# Reshaping an antibody interface with anterior gradient protein 2-B

Target, anterior gradient protein 2-B from Xenopus laevis: KEIPAKVSKPQTLSRGWGDNLEWVQTYEEGLYKAKAENKPLMLINHRNDCPHSLALKKAFAEHQGIQKLAEEFILLNVVYDPTDKNLQLDGQYVPKIIFVDPSLVVRADLPGKYSNHQYTYEPADIDHLFENMKKALVLLKTEL

Starting antibody Fv: VH: QVQLQESGPGLVKPSQTLSLTCSFSGFHEGTLGLGWGWIRQPSGKGLEWLAYIDKSGDTDYNPSLKSRLTISKDTSKNQVSLKITSVTAADTAVYFCARVLNNVFDYWGQGTLVTVSS VL: DIQMTQSTSSLSASVGDRVTITCRASQRISKYLAWYQQKPGKAVKLLIYYAKYLESGVPSRFSGSGSGTDYTLTISSLQQEDFATYFCQQYYSDSWTFGQGTKLEIK

Co-folded model of the target and the binder:
């Protein structure tokens, strides 16, 4: 009887946002890959000590439609504030979800439901995030 | 469409200041990693990066030339300028402006020849 | 500064040949490397970024590879319009540097 070879999956940078999805390691790699593959980048800024981040992460990871749709994105999650001022938009807070078009234009036009933290989501808003993901897949046709 | 065009004096006397201007178009304000740079090429030789400026006005310079270089941007005119002080014959080259996207030069102007005559 | 060395300054080849141009960095540059094409009287053209990604509009016969200090640009079947000078550039450091160039000439 053949003993199956041990196959260990390399550690992923999912950080709980979806272990079956591929996540890039750095912001720079994410931008290059998004441009090269003509796919939008979804950037998730979060922290392990933030209850709102943890609650959103759970809803995101458990939502089958989002997990399937996320396969069409270049995915990055970070646990620190980005230094690029164009990613800050309306401020520094977590959780924050930003879409970047493969033209490298930030999709500031795809906000969540809240007026003073426009790019955050609560678990109850998960279907709104799903709709914004669909909108992000309608790519901009400008430059590049 | 992205367009860049250099403008310069053609001929500059030693010890004077060389001034170059680049007119550019075809960018979006929200583009990540966007900036402009200058590169030069002496006749029959390689390329040498000189200076960089991003959308926010932050600058970087080739350290071997930094004391003589100033890059600036006039957003209202879509222009980037480079000044090189105290020029010598070693500064004779074709000067290119280029768009920078995430630290690579993705569009280049045609270049403008500057001769420093003694 | 990180020195970029293209050990071959001139290379002769014929249409249809497979051509490889090499570039070596004086230290590891973690794939932060681009390739450019320069033809006389023409604007310089970006071909490859991040060592391996093809710029939009560049023919698929061009490819890039490498890691650490050693990088290559390959043209799988050389065409008439590919005779030009090719430069690598590192952007790992804040002081961007180019290789000296490799001129690809008609045999």
């Amino acid at each position: 009887k053949e003993i199956p070879a041990k196959v260990s999956k390399p550690q992923t940078l999912s950080r709980g946002w979806g272990d079956n999805l591929e996540w890039v390691q750095t912001y720079e790699e994410g931008l290059y890959k998004a441009k090269a593959e003509n796919k939008p980048l979804m950037l998730i800024n979060h922290r392990n000590d933030c209850p709102h981040s943890l609650a959103l992460k759970k809803a995101f990871a458990e939502h089958q439609g989002i997990q399937k749709l996320a396969e069409e994105f270049i995915l990055l999650n970070v646990v620190y504030d980005p230094t690029d001022k164009n990613l800050q938009l309306d401020g520094q807070y977590v959780p924050k979800i930003i879409f970047v078009d493969p033209s490298l234009v930030v999709r500031a036009d795809l906000p969540g439901k809240y007026s003073n933290h426009q790019y955050t989501y609560e678990p109850a808003d998960i279907d709104h995030l799903f709709e914004n993901m669909k909108k992000a897949l309608v790519l901009l046709k400008t430059e590049l | 469409q992205v367009q860049l065009q250099e403008s310069g004096p053609g001929l500059v006397k030693p010890s004077q200041t060389l001034s170059l201007t680049c007119s550019f178009s075809g960018f979006h304000e929200g583009t990540l990693g966007l900036g402009w740079g200058w590169i030069r090429q002496p006749s029959g030789k390689g390329l040498e990066w000189l200076a960089y400026i991003d959308k926010s006005g932050d600058t970087d310079y080739n350290p071997s030339l930094k004391s003589r270089l100033t890059i600036s941007k006039d957003t209202s005119k879509n222009q980037v300028s480079l000044k090189i002080t105290s020029v010598t014959a070693a500064d004779t080259a074709v000067y290119f402006c280029a768009r920078v996207l995430n630290n690579v030069f993705d569009y280049w102007g045609q270049g403008t020849l500057v001769t420093v005559s003694s | 500064d990180i020195q970029m060395t293209q050990s071959t300054s001139s290379l002769s080849a014929s249409v249809g040949d497979r051509v490889t141009i090499t570039c070596r960095a004086s230290q590891r540059i973690s794939k932060y490397l681009a390739w450019y094409q320069q033809k006389p009287g023409k604007a310089v053209k970006l071909l490859i970024y991040y060592a391996k990604y093809l710029e939009s509009g560049v023919p698929s016969r061009f490819s890039g590879s490498g890691s650490g200090t050693d990088y290559t640009l390959t043209i799988s079947s050389l065409q008439q319009e590919d005779f030009a000078t090719y430069f690598c550039q590192q952007y790992y450091s804040d002081s961007w540097t180019f290789g000296q160039g490799t001129k690809l000439e008609i045999k």

The site had two neighboring parts: a target helix presenting Leu31, Tyr32 and Lys35, and a hydrophobic loop running from Leu104 to Val106. Tyrosines of the light chain (LC) gathered around the helix, while the heavy chain (HC) laid CDR-H1 along the loop and reached both parts with CDR-H3.

Antibody residues are marked HC or LC and numbered sequentially along each chain; unmarked residues belong to the target. Each mutant was compared with the parent sequence, the best design up to that point. All structures and binding effects were computed rather than measured.

## 1. HC G30M/L32H

Carrying HC G30M/L32H, the antibody was predicted to bind far worse than the parent sequence. HC Gly30 and HC Leu32 had formed backbone hydrogen bonds with Val106 and Leu104, respectively, and the leucine had nestled among Leu31, Asn86, Leu87, Val100 and Val106. Polar histidine may have suited this largely hydrophobic pocket poorly, but the mutant could not be placed reliably, leaving the cause open.

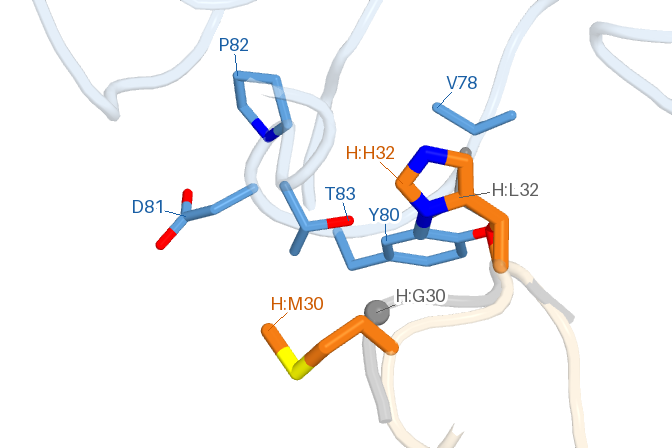
HC G30M/L32H near target Val78 and Tyr80 to Thr83, with the parent overlaid on the new pose, old side chains gray, new ones orange and target residues blue. Each close-up shows one of several predicted models, with close polar atoms joined by dashes; the text follows the consensus of the predictions, so the two can differ.

## 2. HC G26Y/L101V

For HC G26Y/L101V, predicted binding was much lower. HC Gly26 had only grazed Glu143, whereas HC Leu101 in CDR-H3 had rested against Lys35 and Leu104. A shorter valine might not span that gap, although the modelled complex was too uncertain to implicate either replacement.

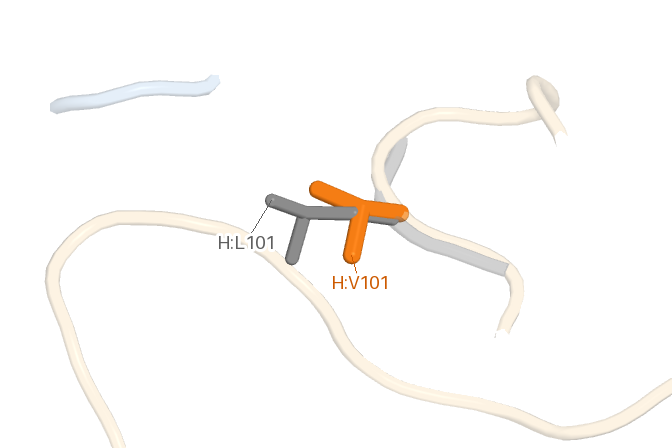
HC L101V, with the parent overlaid on the new pose.

## 3. HC G30Y and LC Y53D

With HC G30Y and LC Y53D, predicted affinity was severely compromised. LC Tyr53 in CDR-L2 had covered Tyr32, Lys33 and Ala36, a surface that a small, charged aspartate would probably cover poorly. The ring replacing HC Gly30 may also have disturbed CDR-H1, but no dependable structure emerged to support either idea.

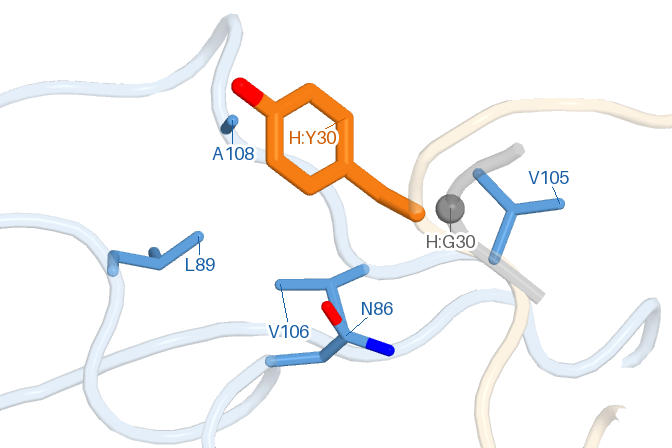
HC G30Y with target Asn86, Leu89, Val105, Val106 and Ala108.

## 4. HC L32T/R99V

Carrying HC L32T/R99V, the antibody was expected to bind much like the parent sequence, which was retained. HC Thr32 kept the backbone bond to Leu104 and exchanged packing against Asn86, Leu87 and Val100 for hydrogen bonds to Tyr27 and Asp84. Polar bonds may thus have offset a looser fit. In CDR-H3, the valine gave up the faint contact of HC Arg99 with Leu144, which HC Val2 and HC Phe27 now met.

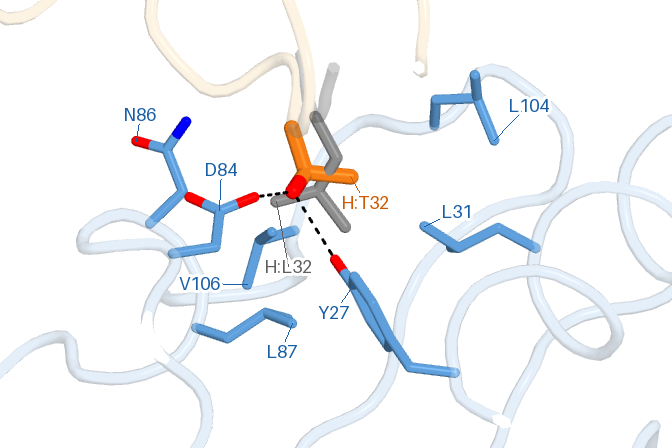
HC L32T among target Tyr27, Leu31, Asp84, Leu104 and Val106.

## 5. HC G30R/N102V

For HC G30R/N102V, computed binding was much higher, and this mutant became the parent sequence. HC Arg30 preserved the backbone pairing with Val106, added a hydrogen bond to that residue's backbone and leaned against Ala108. HC Val102 kept the asparagine's packing and backbone bond with Tyr32 while also reaching Leu31.

Arginine offers a hydrogen bond donor on a long stem, and valine suits a nonpolar neighbor. Either or both could explain the gain.

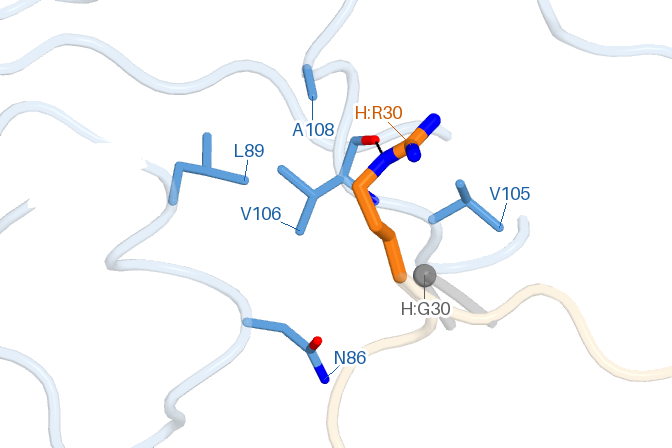
HC G30R beside target Val105, Val106 and Ala108.

## 6. HC S56G and LC Y91F

With HC S56G and LC Y91F, modelled affinity improved slightly, and both were carried forward. In CDR-L3, LC Phe91 still lay against Tyr32 but lacked the hydrogen bond that tyrosine had made in the parent sequence. The CDR-H2 glycine lost a marginal contact with Lys85, while LC Tyr50 regained contact with Glu29. These small changes did not clearly explain the benefit.

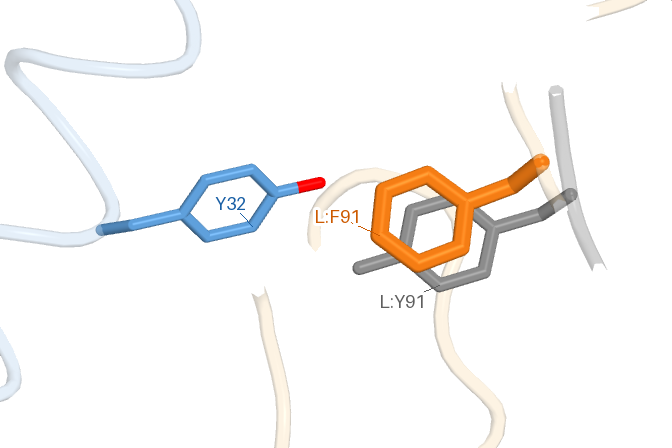
LC Y91F beside target Tyr32.

## 7. HC D54N/K55L/F105L and LC S30G

Carrying HC D54N/K55L/F105L and LC S30G, the antibody was predicted to bind slightly better, and all four entered the parent sequence. HC Leu55 in CDR-H2 brushed Asn86, as the lysine had, and the other positions had no persistent target contact before or after. HC Val104 newly met Tyr32, suggesting an indirect effect on loop shape.

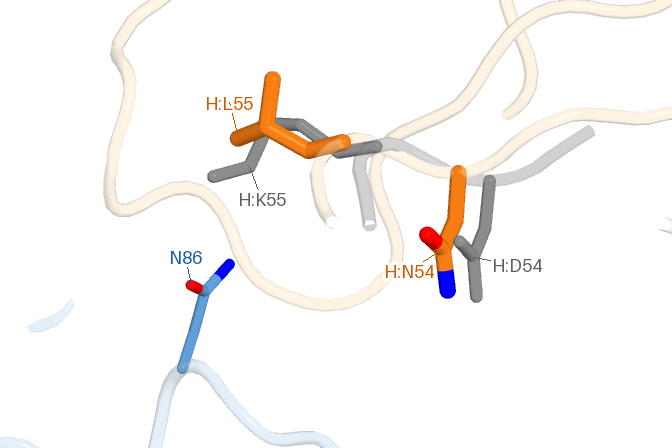
HC D54N/K55L near target Asn86.

## 8. HC G33F/N103G

For HC G33F/N103G, predicted binding held steady, and neither was kept. HC Phe33 traded the glycine's backbone bond to Asp84 for packing against Glu2, Ile3, Pro4 and Leu31. HC Gly103 skimmed Glu2 and Ile3, where asparagine had skimmed Tyr32. The antibody shifted, separating HC Thr31 from Asn86 and Leu104, and HC Leu32 from Leu31, so gains and losses apparently cancelled.

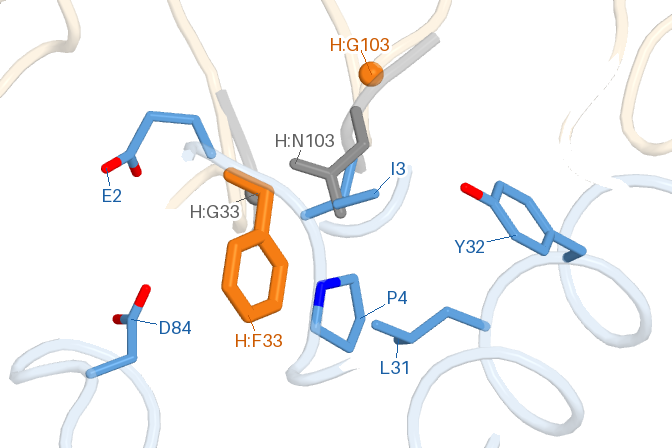
HC G33F/N103G with target Glu2, Ile3, Pro4, Leu31, Tyr32 and Asp84.

## 9. HC F27Y/L101I/V102L and LC F91Y

With HC F27Y/L101I/V102L and LC F91Y, computed affinity was compromised. HC Ile101 lost Lys35 and scarcely reached Leu104, which the larger HC Leu102 picked up while losing Glu28. HC Tyr27 dropped a faint contact with Leu144, LC Tyr91 stayed against Tyr32, and the binding pose moved. Isoleucine, like valine in mutant 2, branches near the backbone, so leucine's shape may matter at HC position 101, though neither was tested alone.

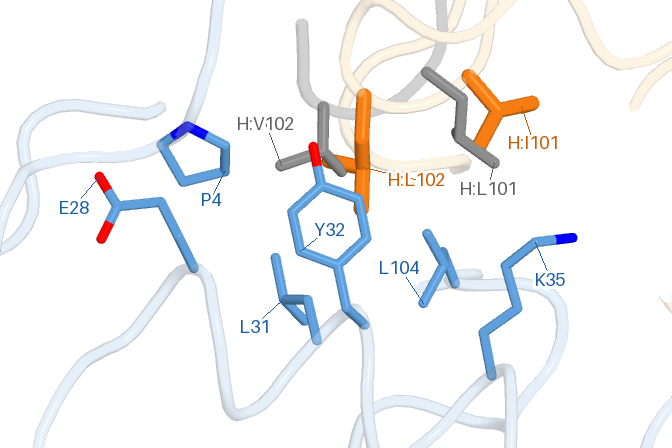
HC L101I/V102L with target Glu28, Leu31, Tyr32, Lys35 and Leu104.

## 10. HC R30P and LC D94E

Carrying HC R30P and LC D94E, the antibody was expected to bind worse than the parent sequence. Proline maintained the backbone pairing and touched Leu89 and Val106, but forfeited arginine's extra hydrogen bond and Ala108 contact. HC His28 also left Val105. Neither acid at LC position 94 engaged the target, making proline the likelier cause.

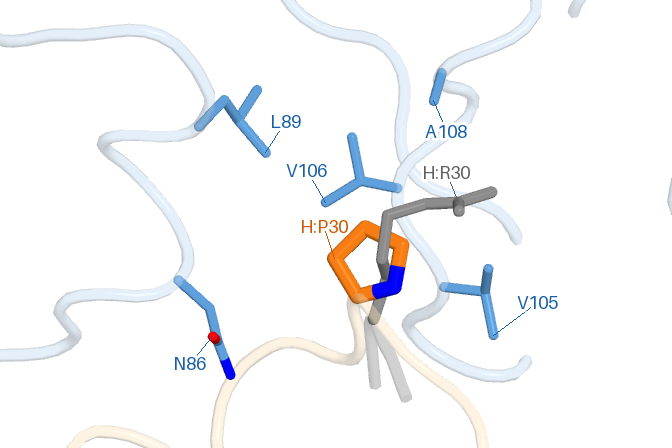
HC R30P with target Leu89, Val105, Val106 and Ala108.

## 11. HC H28W/R30F/V104I and LC Y53T

For HC H28W/R30F/V104I and LC Y53T, modelled binding was far lower. HC Trp28 lost Val105, and HC Phe30 met Leu89 but could not supply arginine's side-chain bond. At the helix, HC Ile104 and LC Thr53 both lost Tyr32, and the antibody shifted. Disruption of both parts of the site plausibly explained the size of the drop.

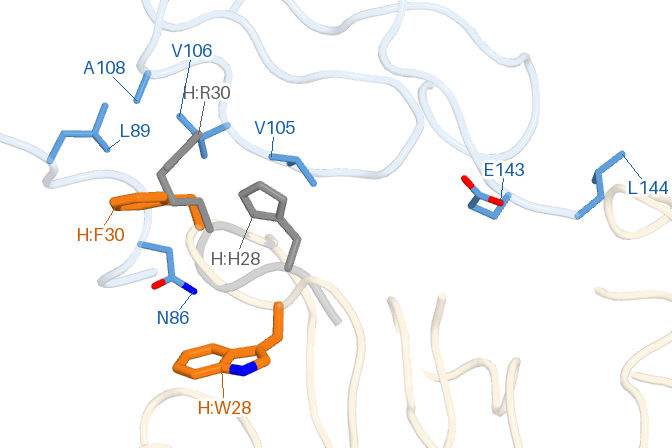
HC H28W/R30F with target Leu89, Val105, Val106, Ala108 and Leu144.

## 12. HC D60Y and LC F91Y

With HC D60Y and LC F91Y, predicted affinity was essentially unaltered, and the parent sequence stood. HC position 60 in CDR-H2 made no lasting target contact with either side chain. LC Tyr91 restored the hydrogen bond to Tyr32 without evident benefit, suggesting that the hydroxyl mattered little.

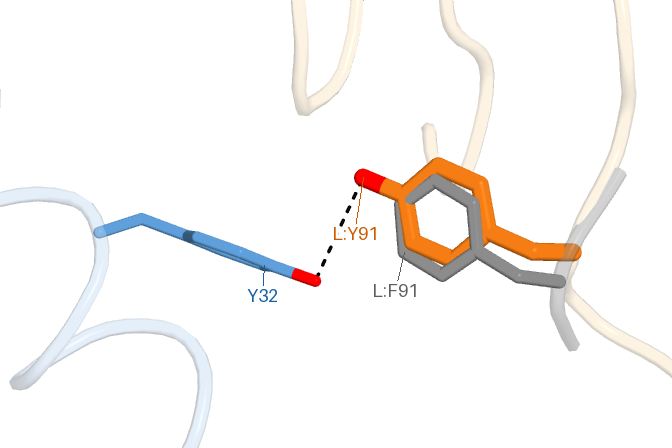
LC F91Y beside target Tyr32.

## 13. HC H28S/R30L/V102Y and LC F91Y

Carrying HC H28S/R30L/V102Y and LC F91Y, the antibody was computed to bind worse. HC Ser28, HC Tyr102 and LC Tyr91 kept their predecessors' contacts, but HC Leu30 retained only the backbone pairing with Val106. Nearby, CDR-H1 lost backbone bonds to Asp84 and Asn86. This again pointed to a role for arginine, without isolating it.

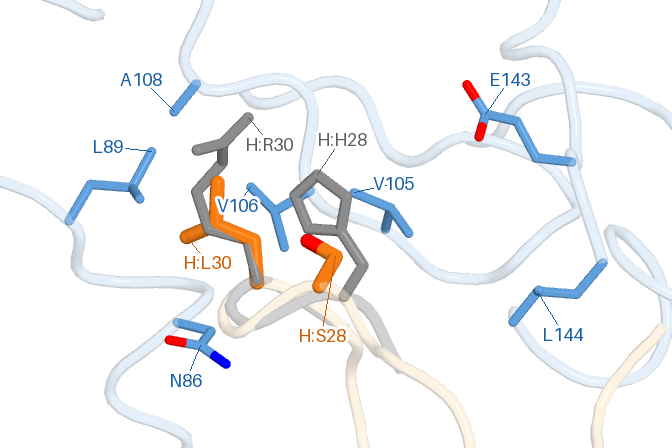
HC H28S/R30L with target Asn86, Val105, Val106 and Ala108.

## 14. HC H28I and LC Y50S

For HC H28I and LC Y50S, expected binding was about level, and neither was adopted. HC Ile28 kept Val105 and added Leu144. The smaller LC Ser50 held Tyr32 but lost Glu29, which hydrogen bonded to LC Tyr53 instead. These gains may have balanced the losses, which included the contact of HC Arg30 with Ala108.

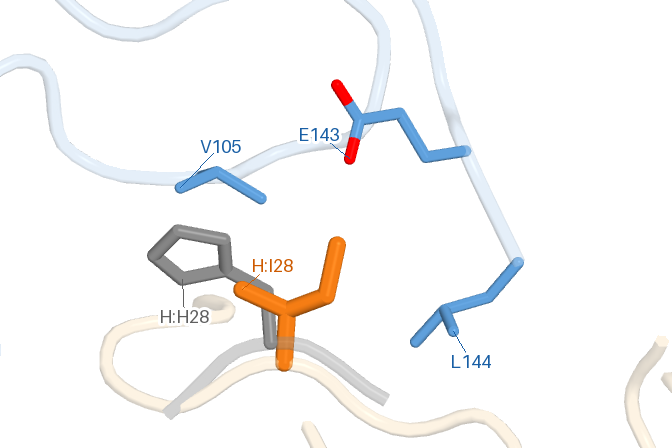
HC H28I with target Val105, Glu143 and Leu144.

## What this target wants from a binder

Mutant 7 was the best overall, with predicted binding far above the start and a confidently modelled interface. It combined HC G30R/D54N/K55L/S56G/N102V/F105L with LC S30G/Y91F.

Final sequence: VH: QVQLQESGPGLVKPSQTLSLTCSFSGFHERTLGLGWGWIRQPSGKGLEWLAYINLGGDTDYNPSLKSRLTISKDTSKNQVSLKITSVTAADTAVYFCARVLVNVLDYWGQGTLVTVSS VL: DIQMTQSTSSLSASVGDRVTITCRASQRIGKYLAWYQQKPGKAVKLLIYYAKYLESGVPSRFSGSGSGTDYTLTISSLQQEDFATYFCQQFYSDSWTFGQGTKLEIK

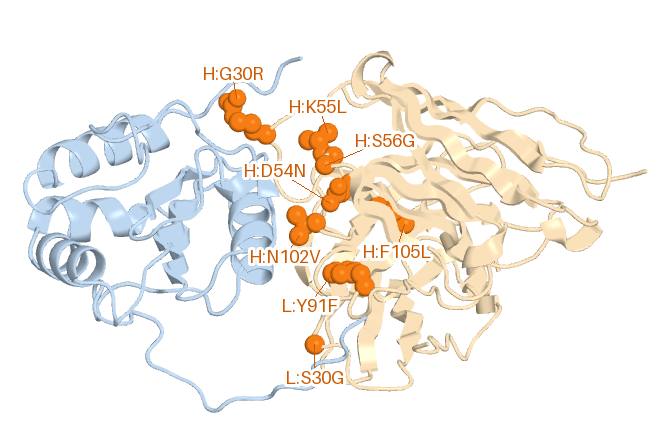
The final complex, with the target pale blue, the antibody pale orange and replaced side chains as orange spheres.

Along the target loop, the predictions favored CDR-H1 backbone pairing with Leu104 and Val106, reinforced by the long, hydrogen-bonding side chain of HC Arg30. HC Leu32 filled the adjoining pocket, where threonine also appeared acceptable.

At the helix, they favored nonpolar HC Leu101, HC Val102 and HC Val104, with LC Tyr49, LC Tyr53 and an aromatic ring at LC position 91 around Tyr32. LC Glu55 formed a salt bridge with Lys35, though it was never varied. HC position 28 and LC position 50 tolerated some change.

The predictions argued against exchanging HC Arg30 for a hydrophobic residue, putting valine or isoleucine at HC position 101, or shrinking LC Tyr53. Because every mutant combined replacements, these single-position preferences remain inferences.